# Shaping a minibinder against an FeS cluster biogenesis protein

Our starting design is a 63-residue minibinder that lays one of its strands alongside a strand of its target, an FeS cluster biogenesis domain-containing protein from Eubacteriales. Every structure and effect described here comes from computation, with nothing measured at the bench.

Target sequence: MLKVDIAPEAARYIQSKGGEIIIFRGTLSGCCGGTLPSPDMELGHPRRPLDNYSVENRTGITLYIDNELSAYNGRAEVTLGKNLWWSSLSFKYYED

Starting binder: SPEFERILAEFRRLMDAAGIPEFYLEYVDKNGNVYTARKRPDGSIITSEFPNQGLPPHIRYRV

In the binder's third strand, Ile45, Thr47 and Glu49 form backbone hydrogen bonds with target Leu89, Phe91 and Tyr93, while Phe50 rests among target Leu28, Ser38, Asp40, Phe91 and Tyr93. The binder's helix meets target Trp86, and its Arg38 and Arg40 form salt bridges with target Glu42.

Each mutant is built on and compared with the template, the best design so far. Substitutions are always in the binder, and target residues are identified as such.

## 1. Arg40His/Ser48Gly/Phe50Trp

Might Arg40His/Ser48Gly/Phe50Trp be expected to bind the target more poorly? No; it should bind better.

Trp50 keeps the neighbors of the old phenylalanine and adds hydrogen bonds to target Ser38 and the backbone of target Pro39. His40 hydrogen-bonds to target Glu42, replacing arginine's salt bridge and giving up its contact with target Leu43. Gly48 loses serine's hydrogen bond to target Asp40 and only grazes target Phe91. Elsewhere, His58 gains contact with target Cys31.

A ring that can hydrogen-bond plausibly suits the partly polar site around position 50, though the credit cannot be divided. All three substitutions enter the template.

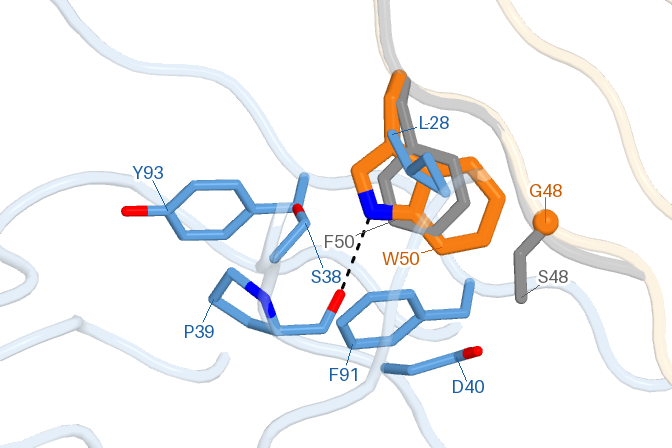
Phe50Trp and Ser48Gly, with old side chains in gray, new in orange, and target Leu28, Ser38, Pro39, Asp40, Phe91 and Tyr93 in blue. Only one of the repeated predictions is pictured each time, with dashes for its possible hydrogen bonds; a bond that most other predictions lack is treated as absent in the text.

## 2. Glu49Gln/Pro56Ile

Would Glu49Gln/Pro56Ile bind more weakly than the template, or more strongly? Much more weakly, the prediction says.

Gln49 retains the backbone pairing and still lies against target Lys92, and Ile56 touches target Cys31 as proline does. However, Pro51 loses target Lys92, and His58 loses its packing against target Gly30 and Cys31. Removing a negative charge beside a lysine may be costly, as may loosening a loop that proline stiffens. The template stays.

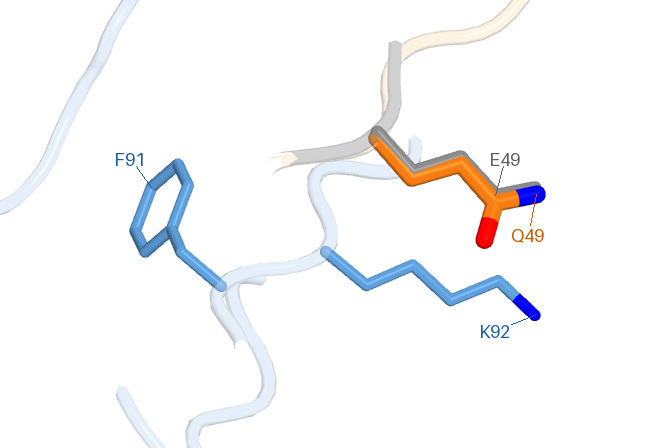
Glu49Gln beside target Phe91 and Lys92.

## 3. Leu8Val/Gly48Val/Pro51Gln

What verdict describes the predicted binding consequence of Leu8Val/Gly48Val/Pro51Gln? Decline, and a steep one.

The shorter Val8 no longer reaches target Trp86. Where proline rests on target Lys92 and Tyr94, Gln51 merely brushes the tyrosine. Val48 gains packing against target Asp40 and Phe91, but Trp50 loses that aspartate and its hydrogen bond to target Ser38. Filling the space at 48 may therefore disturb a more valuable neighbor.

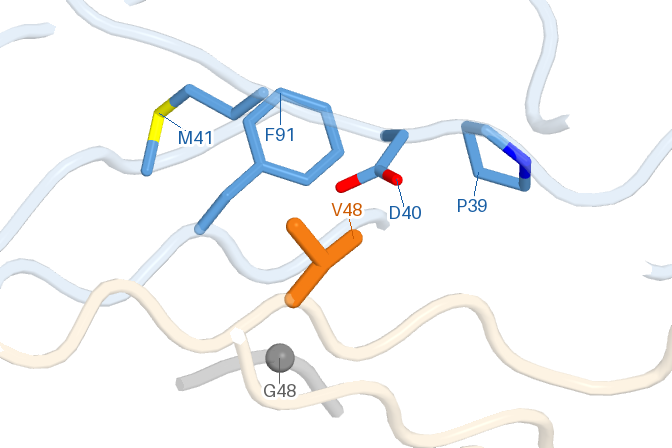
Gly48Val with target Pro39, Asp40, Met41 and Phe91.

## 4. Arg12Asn/Thr47Pro

Should we expect poorer binding from Arg12Asn/Thr47Pro? Yes, far poorer binding is expected.

The mutant has no reliable modelled position on the target, so we must reason from the template. There, Arg12 lies against target Trp86, and Thr47 pairs with target Leu89 and Phe91 while hydrogen-bonding to target Ser90. Proline lacks a backbone amide hydrogen, making broken strand pairing a likely explanation.

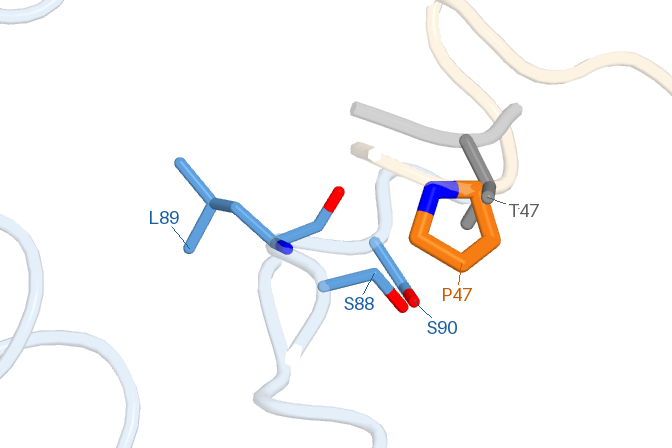
Thr47Pro, laid onto the template's pose, near target Ser88, Leu89 and Ser90.

## 5. Leu8Ile/Ile46Val/Arg60Glu

Is Leu8Ile/Ile46Val/Arg60Glu a weaker binder than the template, or a stronger one? Far weaker, as modelled.

Its new contacts are uncertain. In the template, Leu8 meets target Trp86, Ile46 meets target Glu42 and Leu43, and Arg60 hydrogen-bonds to target Ser29. Two conservative changes in shape accompany a charge reversal, and any of them could contribute.

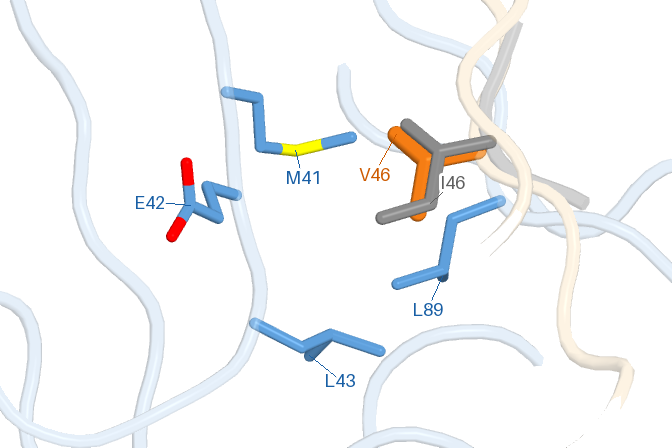
Ile46Val among target Met41, Glu42, Leu43 and Leu89.

## 6. Glu26Gln/Arg38Asn/Ile45Ser

What is the computed effect of Glu26Gln/Arg38Asn/Ile45Ser on binding? Decline, by a wide margin.

No dependable complex emerges. The template's Arg38 forms salt bridges with target Asp40 and Glu42, which a short, neutral asparagine cannot reproduce. Serine also lacks the hydrophobic bulk that Ile45 sets against target Trp86 and Ser88. Glu26, only skimming target Leu28 and Ser29, has less contact to lose.

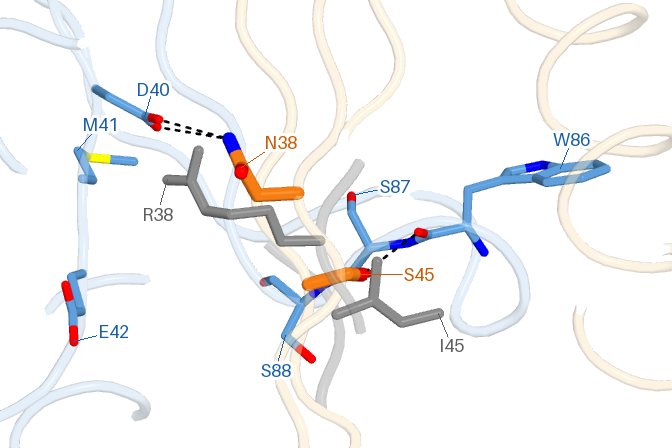
Ile45Ser and Arg38Asn with target Asp40, Glu42, Trp86 and Ser88.

## 7. Val34Phe/Ile46Pro/Pro51Leu

Might Val34Phe/Ile46Pro/Pro51Leu bind less well? Yes, it is predicted to bind much less well.

How this mutant sits is unresolved. Proline at 46 may distort the pairing strand where isoleucine meets target Glu42 and Leu43. Phenylalanine might also crowd target Leu28, the partner of Val34, while Leu51 removes the ring that lies against target Lys92 and Tyr94.

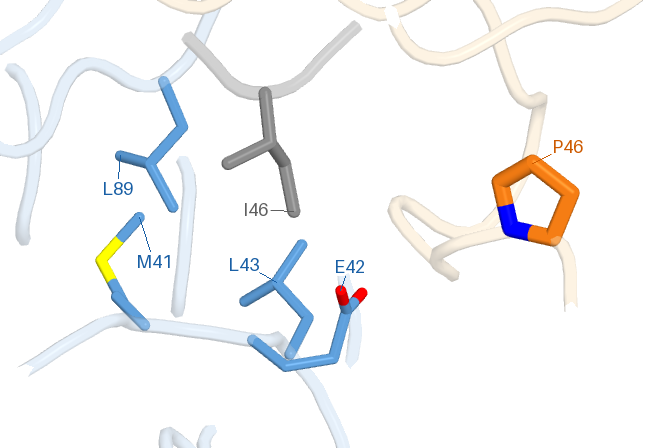
Ile46Pro, superimposed on the template's pose, with target Met41, Glu42, Leu43 and Leu89.

## 8. Arg38Met/Ile46Val/Pro56Val

Would Arg38Met/Ile46Val/Pro56Val weaken binding or strengthen it? Weaken it greatly, by the prediction.

Again there is no trustworthy arrangement to inspect. Methionine keeps much of arginine's length but offers no charge to target Asp40 and Glu42, which suggests that reach alone is insufficient. The smaller Val46 beside target Leu43, and the loss of proline beside target Cys31, are competing explanations.

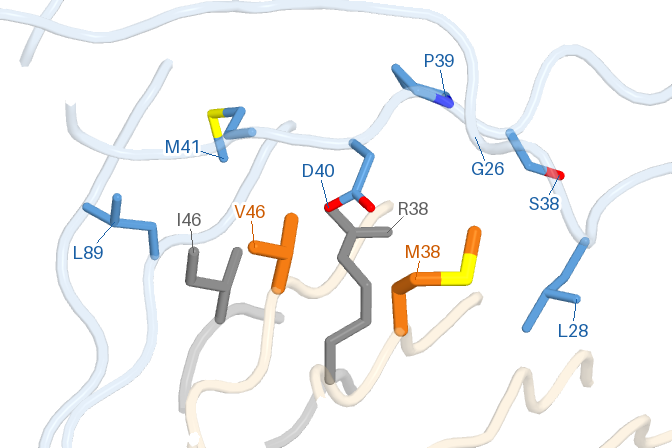
Ile46Val and Arg38Met near target Ser38, Pro39, Asp40, Met41 and Leu89.

## 9. Glu26Gln/Ile46Glu/Leu55Ile

Which word sums up the expected binding effect of Glu26Gln/Ile46Glu/Leu55Ile? Decline, a large one.

In the template, Glu26 and Leu55 make only glancing contact with target Leu28 and Ser29, whereas Ile46 sits against target Glu42. Glutamate there would bring like charges together. Repulsion is a reasonable inference, though the mutant cannot be placed with any assurance.

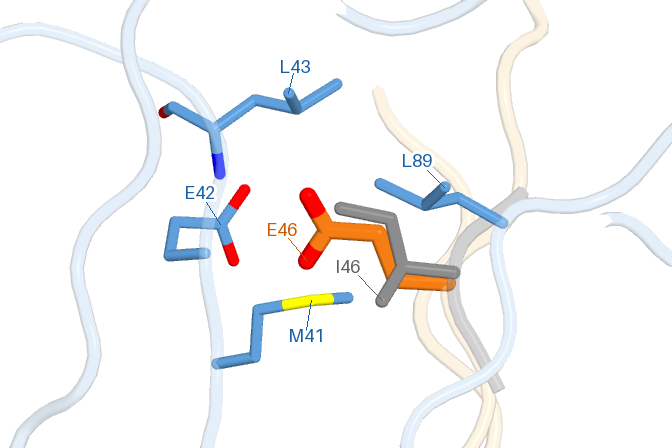
Ile46Glu, overlaid on the template's pose, beside target Met41, Glu42, Leu43 and Leu89.

## 10. Glu49Lys/His58Ile

Is poorer binding to be expected of Glu49Lys/His58Ile? Yes, the computed drop is severe.

The binding geometry is left in doubt. Glu49 normally lies against target Lys92, so lysine would turn a probable attraction into repulsion. His58 touches target Gly30 and Cys31 and hydrogen-bonds to the backbone of target Ser29, a setting that may suit a nonpolar, branched side chain badly.

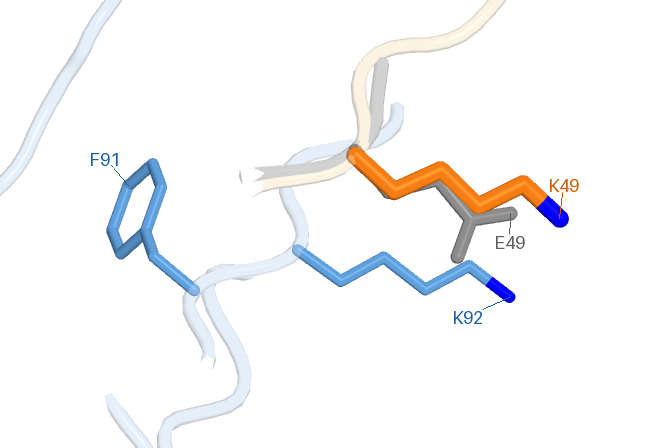
Glu49Lys, placed on the template's pose, next to target Phe91 and Lys92.

## 11. Glu26Trp/Gly48Val

Would Glu26Trp/Gly48Val hold the target more loosely, or more tightly? Much more loosely, in the model.

Despite its size, Trp26 only grazes target Leu28. Val48 presses against target Phe91, which glycine hardly reaches, and the binder shifts. Trp50 loses that phenylalanine while gaining packing against target Ser38, and Gln53 leaves target Leu28 and Leu36 for target Glu95. As in mutant 3, valine at 48 accompanies disturbed contacts at 50, consistent with crowding.

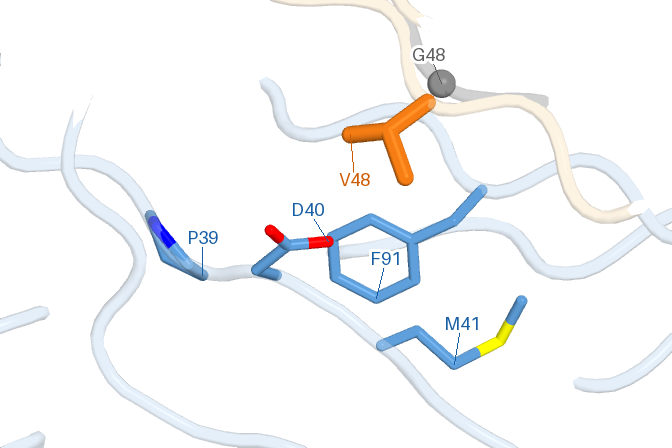
Gly48Val beside target Pro39, Asp40, Met41 and Phe91.

## 12. Ile46His/Trp50Val/Gln53Leu

How would one word describe the modelled binding consequence of Ile46His/Trp50Val/Gln53Leu? Decline, and a sharp one.

Without a credible docked structure, the old contacts are our guide. Valine is probably too small to span target Leu28, Phe91 and Tyr93 as Trp50 does, and its side chain cannot hydrogen-bond. The other substitutions alter the residues facing target Glu42 and Leu36, so the damage may be shared.

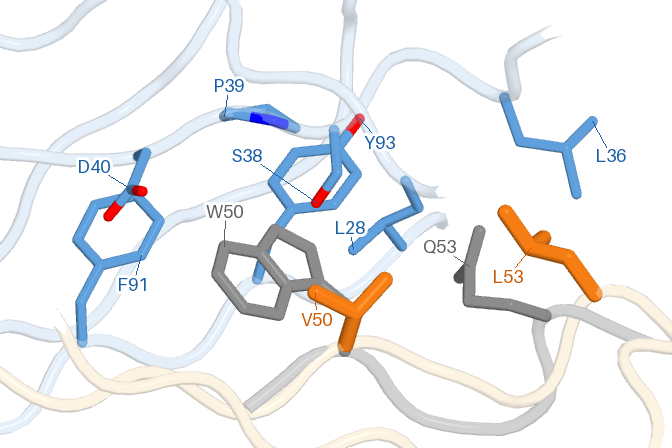
Trp50Val and Gln53Leu with target Leu28, Leu36, Ser38, Asp40, Phe91 and Tyr93.

## 13. Ile45Tyr/Ile46Tyr

Might Ile45Tyr/Ile46Tyr bind the target more poorly? Yes, much poorer binding is predicted.

Tyr45 preserves isoleucine's contacts with target Trp86, Ser88 and Leu89. Tyr46 still meets target Glu42, reaches target Met41 and Leu89, and hydrogen-bonds to the backbone of target Leu43. His40 does lose its hydrogen bond to target Glu42, but the contacts do not readily explain so large a setback.

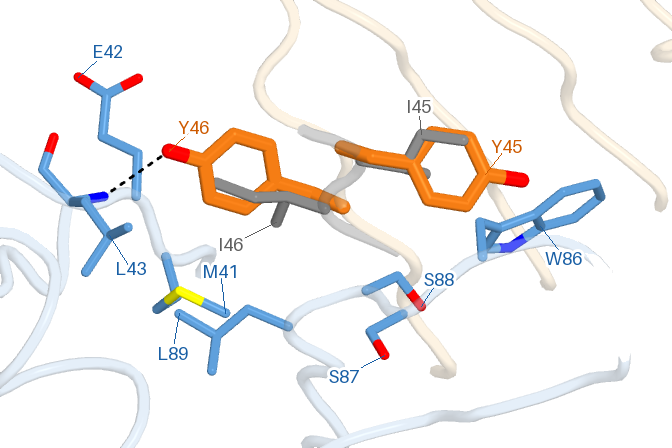
Ile46Tyr and Ile45Tyr among target Met41, Glu42, Leu43, Trp86, Ser88 and Leu89.

## 14. Arg38His/Asp42Trp/Glu49Ser

Does Arg38His/Asp42Trp/Glu49Ser point to weaker binding or stronger? Far weaker, by computation.

The mutant finds no convincing placement. Histidine, shorter than arginine and mostly neutral, is unlikely to preserve the salt bridges to target Asp40 and Glu42. Ser49 removes the charge beside target Lys92, and Trp42 replaces an aspartate that pairs with target Lys17 in the starting design. Lost charge complementarity may be the common thread.

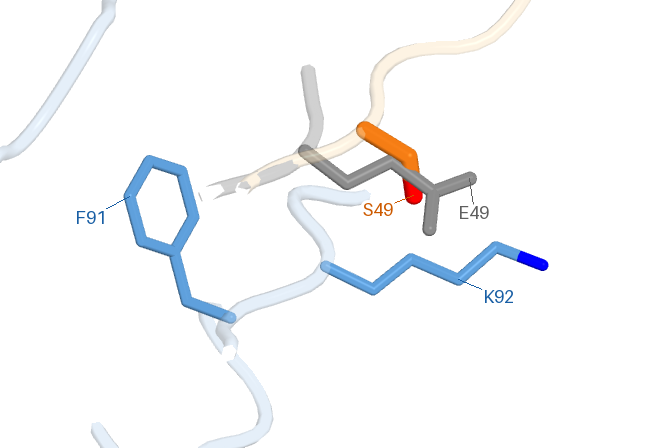
Glu49Ser alongside target Phe91 and Lys92.

## 15. Ile45Val/Ile46Asn/Leu55Met

What is the binding forecast for Ile45Val/Ile46Asn/Leu55Met? Decline, and a major one.

The modelled complex is too uncertain to read. Val45 would offer less surface to target Trp86 and Ser88, while Asn46 is more polar than isoleucine and less inclined to form a strand. These seem likelier causes than replacing Leu55, which scarcely meets the target.

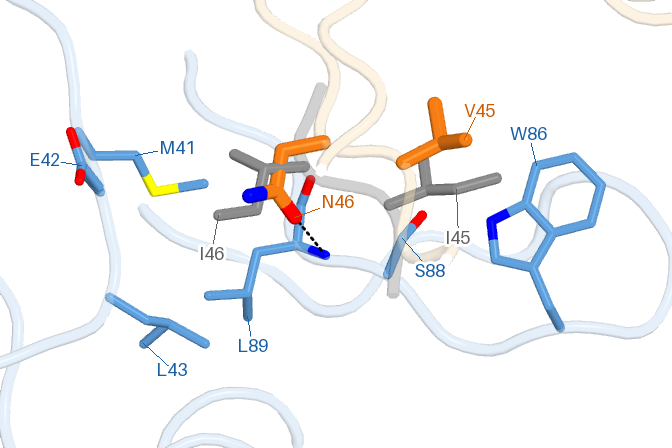
Ile46Asn and Ile45Val with target Glu42, Leu43, Trp86, Ser88 and Leu89.

## 16. Arg12Met/Trp50Tyr

Should we expect Arg12Met/Trp50Tyr to bind more poorly? No; it is predicted to bind better.

Tyr50 keeps tryptophan's contacts with target Leu28, Phe91 and Tyr93 and the hydrogen bond to the backbone of target Pro39. It now hydrogen-bonds to target Asp40 and simply rests against target Ser38. Met12 takes over from arginine against target Trp86, while Ile46 loses touch with target Leu43.

The tyrosine hydroxyl may suit the aspartate, and methionine may give the target's tryptophan a better hydrophobic partner, but we cannot separate the effects. Both substitutions join the template.

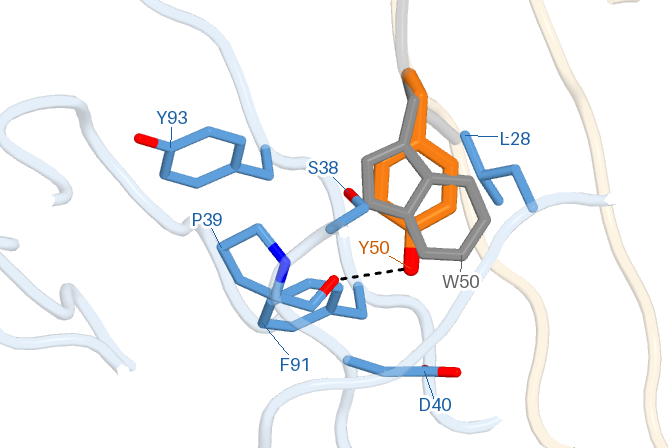
Trp50Tyr among target Leu28, Ser38, Pro39, Asp40, Phe91 and Tyr93.

## 17. Leu8Val/Ile46Gly/Pro51Tyr

Would Leu8Val/Ile46Gly/Pro51Tyr bind more weakly than this new template, or more strongly? Much more weakly is the expectation.

Val8 still reaches target Trp86 and Glu5 gains target Asn83, but Ala9 loses the tryptophan. Tyr51 keeps target Tyr94 while giving up target Lys92. Gly46 loses target Glu42, and Arg38 loses both its salt bridge to that glutamate and its hydrogen bond to the backbone of target Met41. Perhaps isoleucine at 46 helps hold this region in place. The template is retained.

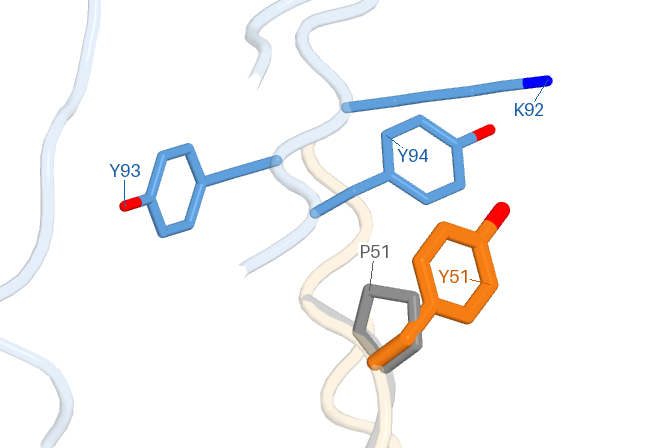
Pro51Tyr beside target Lys92, Tyr93 and Tyr94.

## What the target asks of a binder

The best design overall is mutant 16, which carries Arg12Met/Arg40His/Ser48Gly/Phe50Tyr relative to the starting design and is predicted to bind far better than it.

Final binder: SPEFERILAEFMRLMDAAGIPEFYLEYVDKNGNVYTARKHPDGSIITGEYPNQGLPPHIRYRV

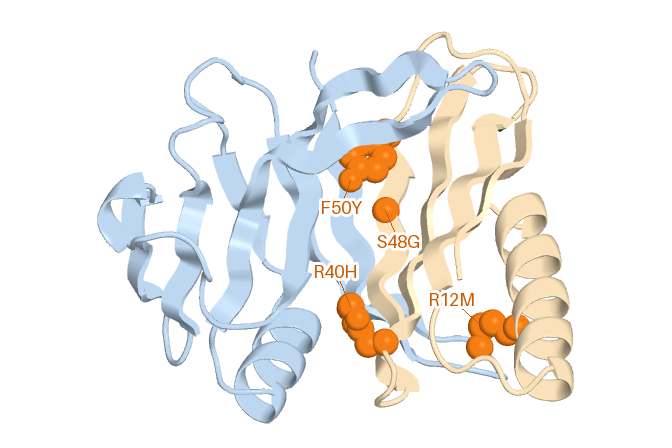
The final complex, with the target in pale blue, the binder in pale orange, and side chains that differ from the start as orange spheres.

The predictions favor an intact strand through binder positions 45, 47 and 49, paired with target Leu89, Phe91 and Tyr93. At 50 they favor an aromatic ring that can donate a hydrogen bond, with tyrosine serving both the target's hydrophobic residues and its Asp40. The best design combines this with glycine at 48 and isoleucines at 45 and 46.

Around that strand, they favor Arg38 facing target Asp40 and Glu42, His40 hydrogen-bonding to the same glutamate, and Glu49 beside target Lys92. Nonpolar Leu8, Ala9 and Met12 cover target Trp86, Pro51 lies against target Tyr94, and Pro56 and His58 meet the target loop at Cys31.

They disfavor proline within the pairing strand, valine at 48 or 50, loss of the charges at 38 and 49, and replacement of Pro51 or Pro56. Every mutant that replaces Ile46 also fares much worse. Since no substitution appears alone, each of these preferences is an inference from combinations.